# Redesigning a minibinder, swap by swap

The target is a polymerase nucleotidyl transferase domain-containing protein from Bacillota.

Target sequence: MAPSIDQIVKGISIVAQEYPIKKAELFGSLARGQGRPDSDVDLLVEFTTPRVSLLTLNGVKYRLEELLGTEVDVVHGPLPKSSILEIDKRISVYGA

Starting binder: SRYRRRFWELVGKILEIAEEYAKRNPDGYEEFERILDSFADEKGYLSVERLERLLATFKEIAAR

Computed backbone of the complex, before any changes:
Amino acid sequence: MAPSIDQIVKGISIVAQEYPIKKAELFGSLARGQGRPDSDVDLLVEFTTPRVSLLTLNGVKYRLEELLGTEVDVVHGPLPKSSILEIDKRISVYGA
Amino acid sequence: SRYRRRFWELVGKILEIAEEYAKRNPDGYEEFERILDSFADEKGYLSVERLERLLATFKEIAAR
């Protein structure tokens, strides 16, 4: 089963105690209300520092997967202007 | 997506090499971070293309 938005909010608030997360937004199929049981959790994540190590990105992804029981994609935000990702709907899940 | 799966595949490979390098070199993670910064763009982002170049370069450094 895909996690609820409430479960995502709770999961990321735990991870934010462990990693320097400033803000996070849900996007993709779950944000559009079109989630399937095998849907990924797609997160656009901003950090308190402008540069983010690969250890931090990897750590956030896998810690959230452990807590939520589903695949998580962590996109380093804010989106650069050159990004090919087009995000039509975003739901704030941390750091509003 | 296939792009995002490739992104994470590359991250995994790079971090595995960095871990092994750090076992052999006391300042290995610090050196890895300096090398990583040289491949990031001016705002600190790493595309799949940049990660591919980082992986290739770090393999050469770690093999020495």
């Amino acid at each position: 089963m895909a996690p609820s938005i409430d479960q995502i909010v709770k999961g990321i608030s735990i991870v934010a105690q462990e990693y320097p997360i400033k803000k996070a937004e849900l996007f993709g199929s779950l944000a559009r209300g079109q989630g399937r049981p095998d849907s990924d959790v797609d997160l656009l994540v901003e950090f308190t520092t402008p540069r983010v190590s690969l250890l931090t990105l990897n750590g956030v992804k896998y810690r959230l997967e452990e807590l939520l029981g589903t695949e998580v994609d962590v996109v380093h935000g804010p989106l650069p202007k050159s990004s090919i990702l087009e995000i039509d709907k975003r739901i704030s899940v941390y750091g509003a | 997506s296939r792009y995002r799966r490739r992104f994470w595949e590359l991250v995994g490979k790079i971090l595995e090499i960095a871990e092994e390098y750090a076992k052999r070199n006391p300042d290995g993670y610090e050196e890895f971070e300096r090398i990583l910064d040289s491949f990031a763009d001016e705002k600190g982002y790493l595309s799949v293309e940049r990660l591919e170049r980082l992986l290739a370069t770090f393999k050469e450094i770690a093999a020495r």

All structures and binding effects described here are computed predictions, not laboratory measurements.

## 1. K43→R

Does K43→R make this a weaker binder? No, it is predicted to be about equivalent. Lysine and arginine are both long and positive, and at this loop position each only grazes the target's P50. The parent sequence, meaning the best design so far, stays unchanged.

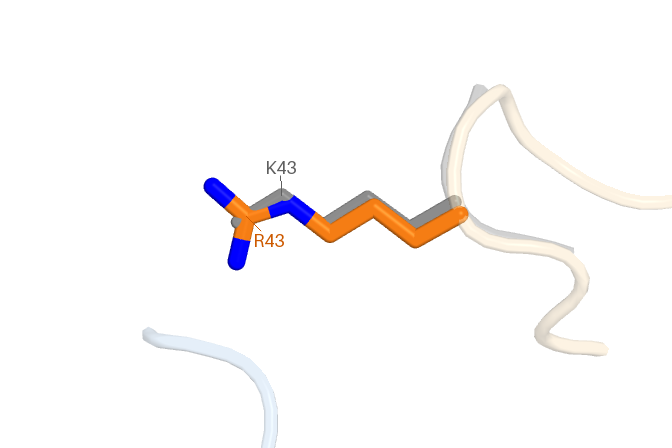
K43→R, with the old side chain gray and the new one orange; target residues, blue in other close-ups, are too distant to appear. Here and below, any dashes link polar atoms that lie close in one sampled model; only those that persist from model to model count as bonds in the text.

## 2. V11→G + E42→M

Is it true that V11→G + E42→M leaves binding unaffected? No, predicted binding drops sharply. In the parent sequence, V11 in helix 1 rests against target L54 and N58, while E42 in the loop only brushes target R51. The mutant cannot be placed reliably and is dropped. Glycine removes a packing side chain and tends to loosen helices, making it the likelier cause, though neither swap is tested alone.

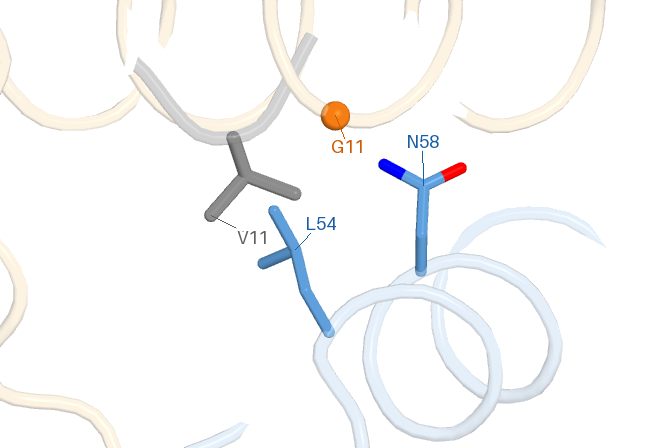
V11→G beside target L54 and N58.

## 3. L36→I

If the budget covers only mutants that improve binding, does L36→I qualify? It doesn't; predicted binding is flat. Both side chains reach from helix 2 to target L54, suggesting that this hydrophobic contact tolerates a change in branching. The parent sequence keeps leucine.

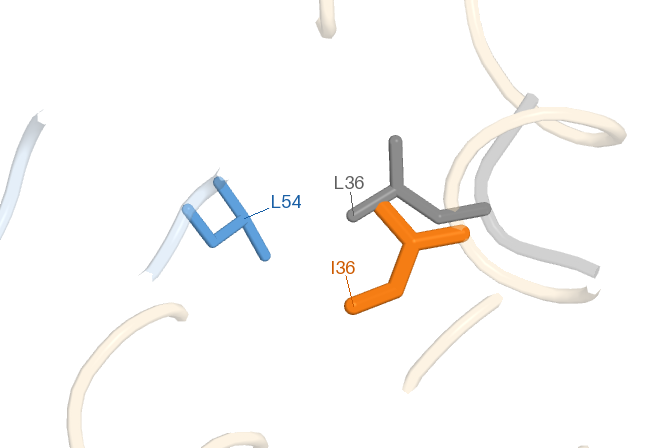
L36→I beside target L54.

## 4. W8→R + L46→I

Might W8→R + L46→I weaken the binder? Yes, it is predicted to be far weaker. W8 in helix 1 lies against target L57, N58, K61 and V74 and hydrogen-bonds to D73, whereas the loop's L46 only skims target L54. No dependable complex emerges, and neither swap is kept. Losing the broad aromatic ring probably matters most, although the isoleucine may contribute.

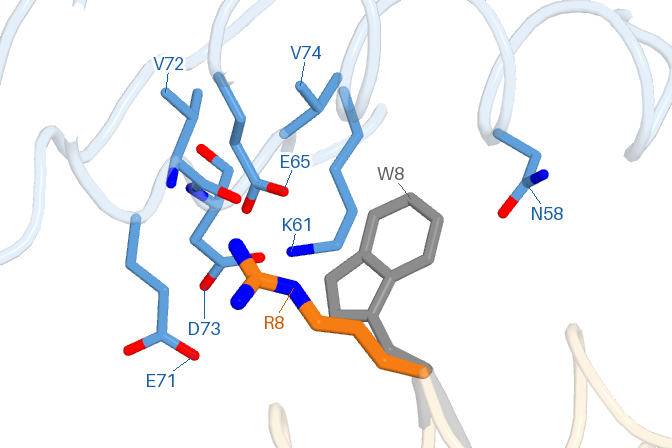
W8→R laid onto the parent's pose, near target residues including N58, K61, D73 and V74.

## 5. V11→Y

Would binding be unaffected by V11→Y? No, it is expected to fall steeply. Valine fits against target L54 and N58, but with tyrosine the binder's placement becomes uncertain. The ring may be too bulky here, just as glycine may have been too small. Valine stays.

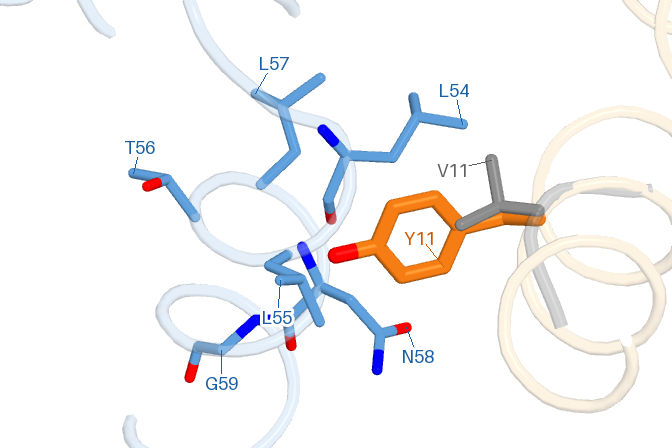
V11→Y laid onto the parent's pose, with target residues L54 through G59.

## 6. W8→K

Does W8→K earn a place on a budget reserved for better binders? It doesn't; modelled binding goes far down, with no convincing docked arrangement. This time the loss traces to binder position 8 alone. Lysine presumably cannot cover the surface that tryptophan does, and its charge may sit poorly near target K61. Tryptophan stays.

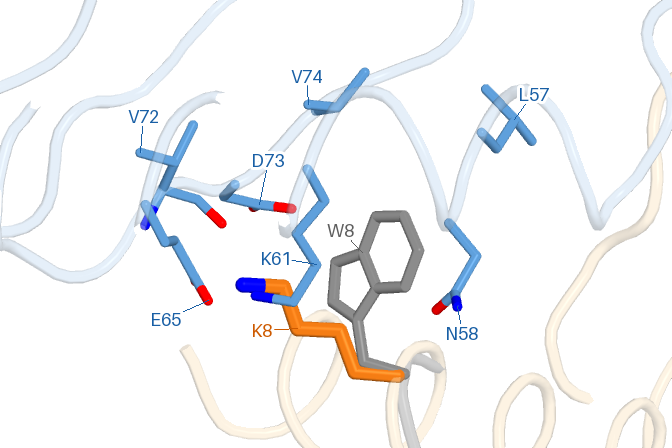
W8→K laid onto the parent's pose, near target residues including L57, N58, K61 and D73.

## 7. L51→M

Is the binder weaker with L51→M? Yes, it is predicted to be weaker. L51 in helix 3 leans on target L54, while methionine makes no lasting contact with the target. The flexible, unbranched side chain may fill this space less well, and the swap is discarded.

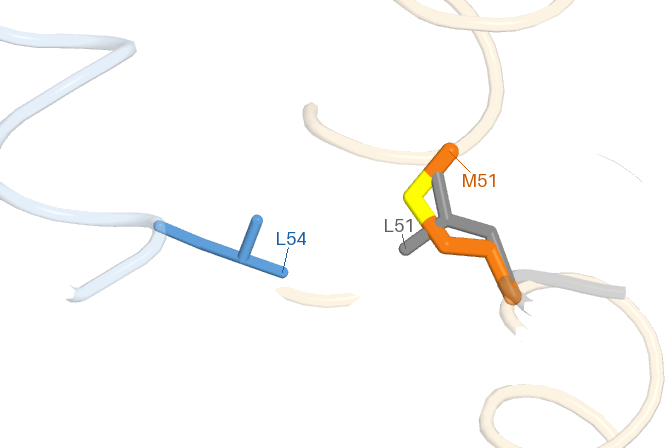
L51→M near target L54.

## 8. Y45→N + K59→R

Is it true that Y45→N + K59→R makes no difference to binding? No, predicted binding rises. In the loop, Y45 lies against target H76 and P80 and hydrogen-bonds to the backbone of P78. The smaller N45 both touches and hydrogen-bonds to H76. Nearby, the binder's E42 backbone gains a bond to target R51, and its K43 backbone pairs with that of target V52, although binder L15 loses touch with target L54.

Position 59 in helix 3 has no steady target contact either way, so a better-seated loop is a plausible but unisolated explanation. Both swaps enter the parent sequence.

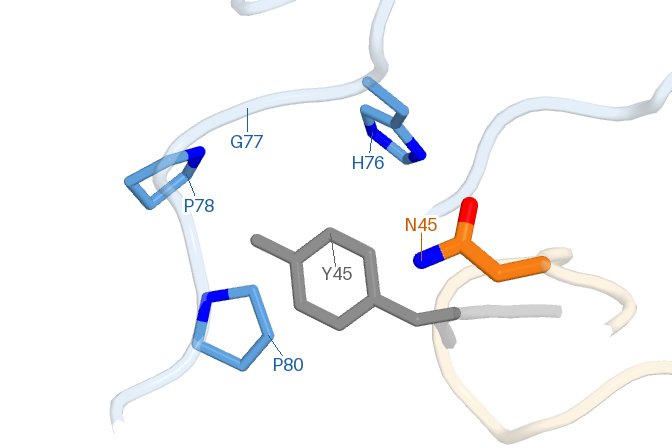
Y45→N with target H76, G77, P78 and P80.

## 9. D41→A

With funds only for improvements, does D41→A qualify? It doesn't; predicted binding plunges. In the loop, D41's backbone hydrogen-bonds to target R51, whereas alanine merely rests against it. The binder shifts, bringing its L15 and L51 against target L54 but losing the hydrogen bonds from E42, K43 and N45 to target R51, V52 and H76. Aspartate may help hold the loop's shape, and it stays.

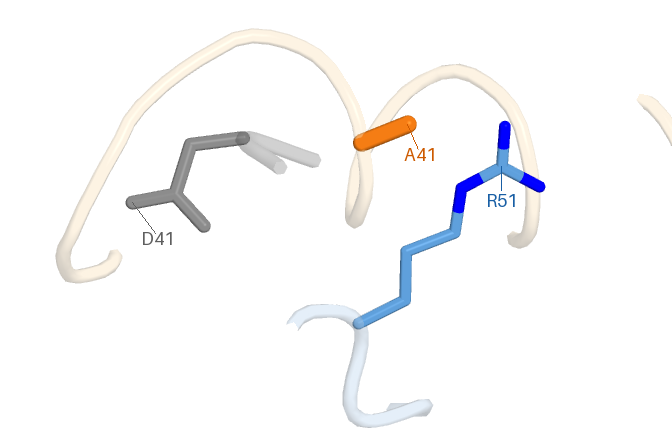
D41→A beside target R51, with the old binder laid onto the new pose.

## 10. D37→E + K43→F

Could D37→E + K43→F give a weaker binder? Yes, the prediction is weaker. In helix 2, the salt bridge from D37 to target R51 gives way to a backbone hydrogen bond. F43 loses the backbone pairing with target V52 and only brushes P50 and H76. Binder L51 gains contact with target L54, but E42's bond to R51 and N45's packing against H76 disappear. Either swap could be unsettling the loop, and neither is kept.

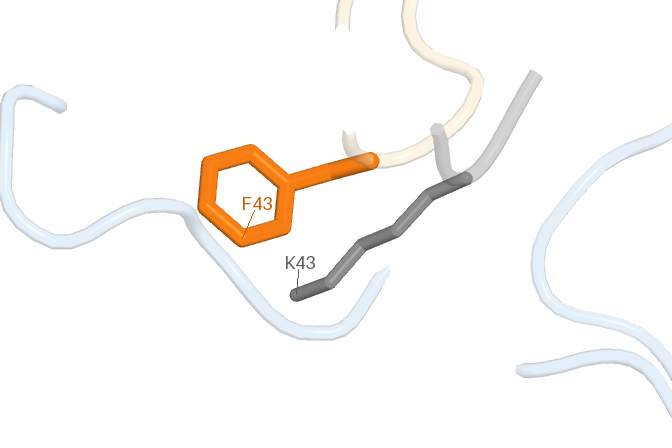
K43→F with the old binder laid onto the new pose and no target residue near enough to draw.

## 11. A40→P + L51→V

Does A40→P + L51→V leave binding where it is? No, computed binding falls a long way. The light touches of A40 on target R51 and of L51 on target L54 vanish. The binder also shifts, and its D37, D41 and E42 all lose their bonds to R51. Proline may distort the loop, or valine may underfill the space beside helix 3. The parent sequence stands.

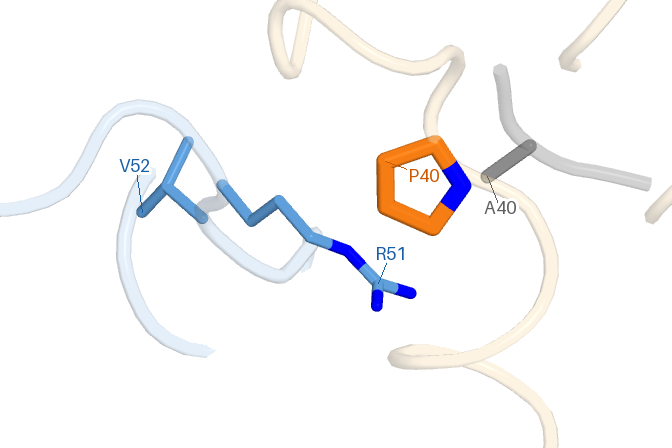
A40→P near target R51 and V52.

## 12. L51→A

Is L51→A worth paying for if only stronger binding counts? It isn't; predicted binding is far lower. L51 only grazes target L54 in the current parent sequence, so losing that contact hardly explains the drop. Leucine may support the binder's own core, which would also fit the methionine and valine mutants. It is retained.

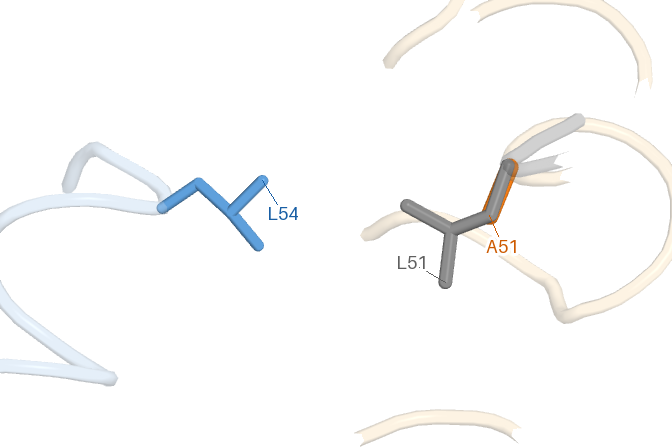
L51→A near target L54.

## 13. W8→Q + G44→Y

Would W8→Q + G44→Y weaken binding? Yes, severely, according to the prediction, and no trustworthy pose remains. Glutamine can form hydrogen bonds but, like arginine and lysine, lacks the ring that W8 lays across target L57, N58, K61 and V74. Tyrosine may also crowd the loop where G44 skims target R51, V52 and L54. The effects cannot be separated, and both swaps are dropped.

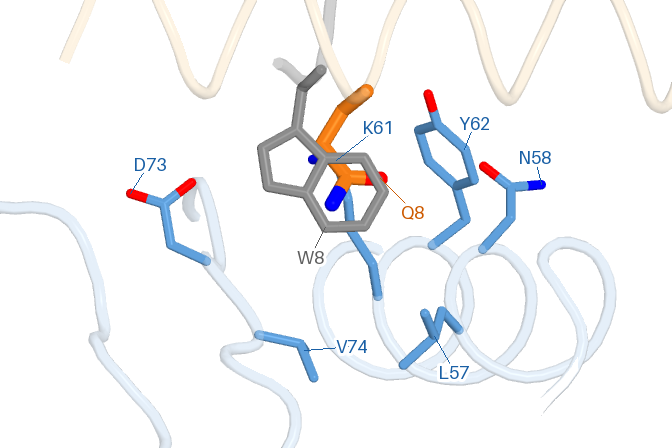
W8→Q with target L57, N58, K61, Y62, D73 and V74.

## 14. K43→R

Is it true that K43→R leaves the current parent's binding unaffected? No, predicted binding goes up. Arginine keeps the backbone pairing with target V52, settles against H76, and adds hydrogen bonds to H76 and the backbones of G77 and P78. The same swap is neutral in the first mutant, so its benefit depends on Y45→N + K59→R. Perhaps the smaller N45 makes room for it beside H76. R43 joins the parent sequence.

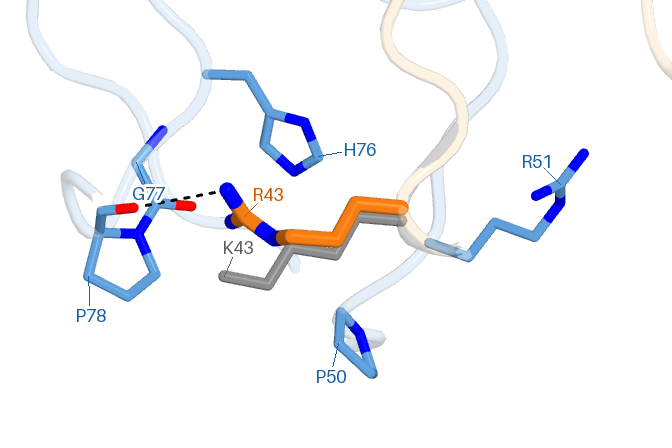
K43→R with target P50, R51, H76, G77 and P78.

## 15. R4→A + E42→F

On a budget limited to gains in binding, does R4→A + E42→F make the cut? It doesn't; modelled binding drops heavily, and the binder has no reliable placement. R4 in helix 1 forms a salt bridge with target D73 and a hydrogen bond to the V74 backbone, which alanine's side chain cannot do. E42 holds target R51 through its backbone, which phenylalanine could in principle preserve. That points tentatively to the lost arginine. Neither swap is kept.

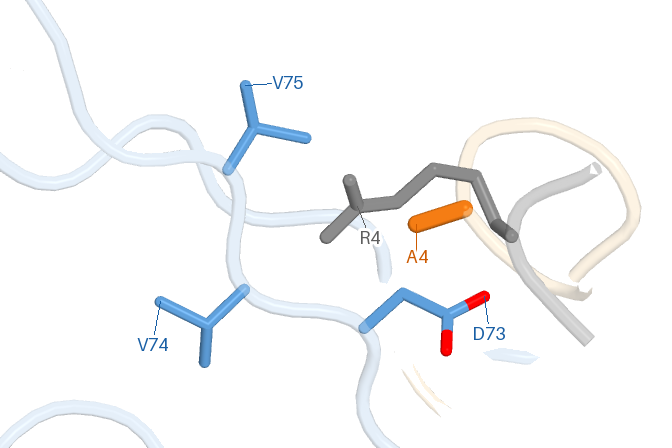
R4→A with target D73, V74 and V75.

## 16. E33→K + T57→L

Does E33→K + T57→L make the binder weaker? Not weaker, just about equivalent in the prediction. In helix 2, K33 rests on target L55, which glutamate only brushes, while binder position 57 in helix 3 makes no steady contact before or after. The added packing brings no evident net gain, so the parent sequence stands.

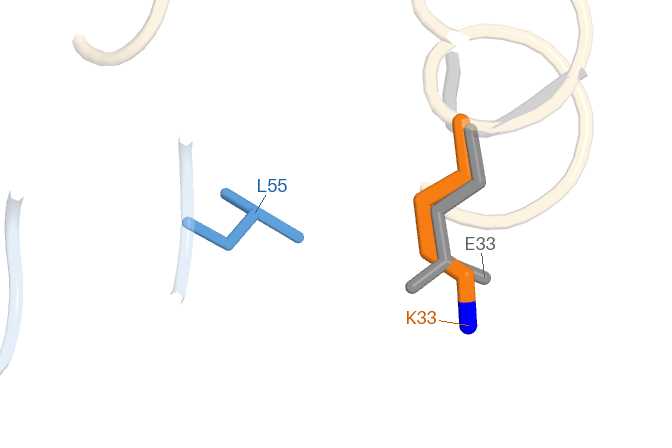
E33→K beside target L55.

## What this target wants

The best design carries K43→R + Y45→N + K59→R. It is predicted to bind far better than the starting binder, with a confidently modelled interface.

Final sequence: SRYRRRFWELVGKILEIAEEYAKRNPDGYEEFERILDSFADERGNLSVERLERLLATFREIAAR

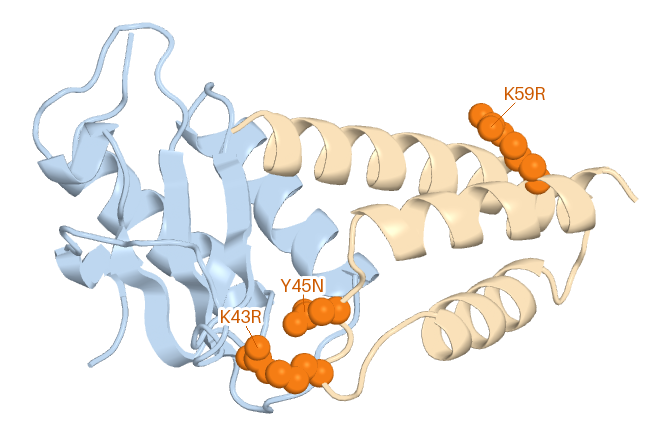
The final complex, with the target pale blue, the binder pale orange and side chains that differ from the start as orange spheres.

On the binder's first helix, the predictions favor arginine at position 4 to pair with target D73, tryptophan at 8 to span target L57, N58, K61 and V74, and a compact valine at 11. Binder F7, V11 and L36 form a hydrophobic patch around target L54, while L15 covers target L55 and N58. Position 36 accepts isoleucine, but binder position 51 prefers leucine despite making little contact.

The predicted gains appear to come from the loop. Just before it, binder D37 forms a salt bridge with target R51, and the backbone of residues 41 to 43 bonds to target R51 and V52. A small polar asparagine at 45 and a long arginine at 43 then engage target H76 together.

The predictions argue against replacing the binder's W8, putting a bulky ring at 11, shrinking L51 or trading D41 for alanine. Less certainly, because they come in paired swaps, they also disfavor losing R4, lengthening D37, and placing glycine at 11, proline at 40 or aromatic residues at 42 to 44. Overall, they favor keeping the helical anchors while refining the loop's hydrogen bonds, and retrying a neutral swap once its neighbors have changed.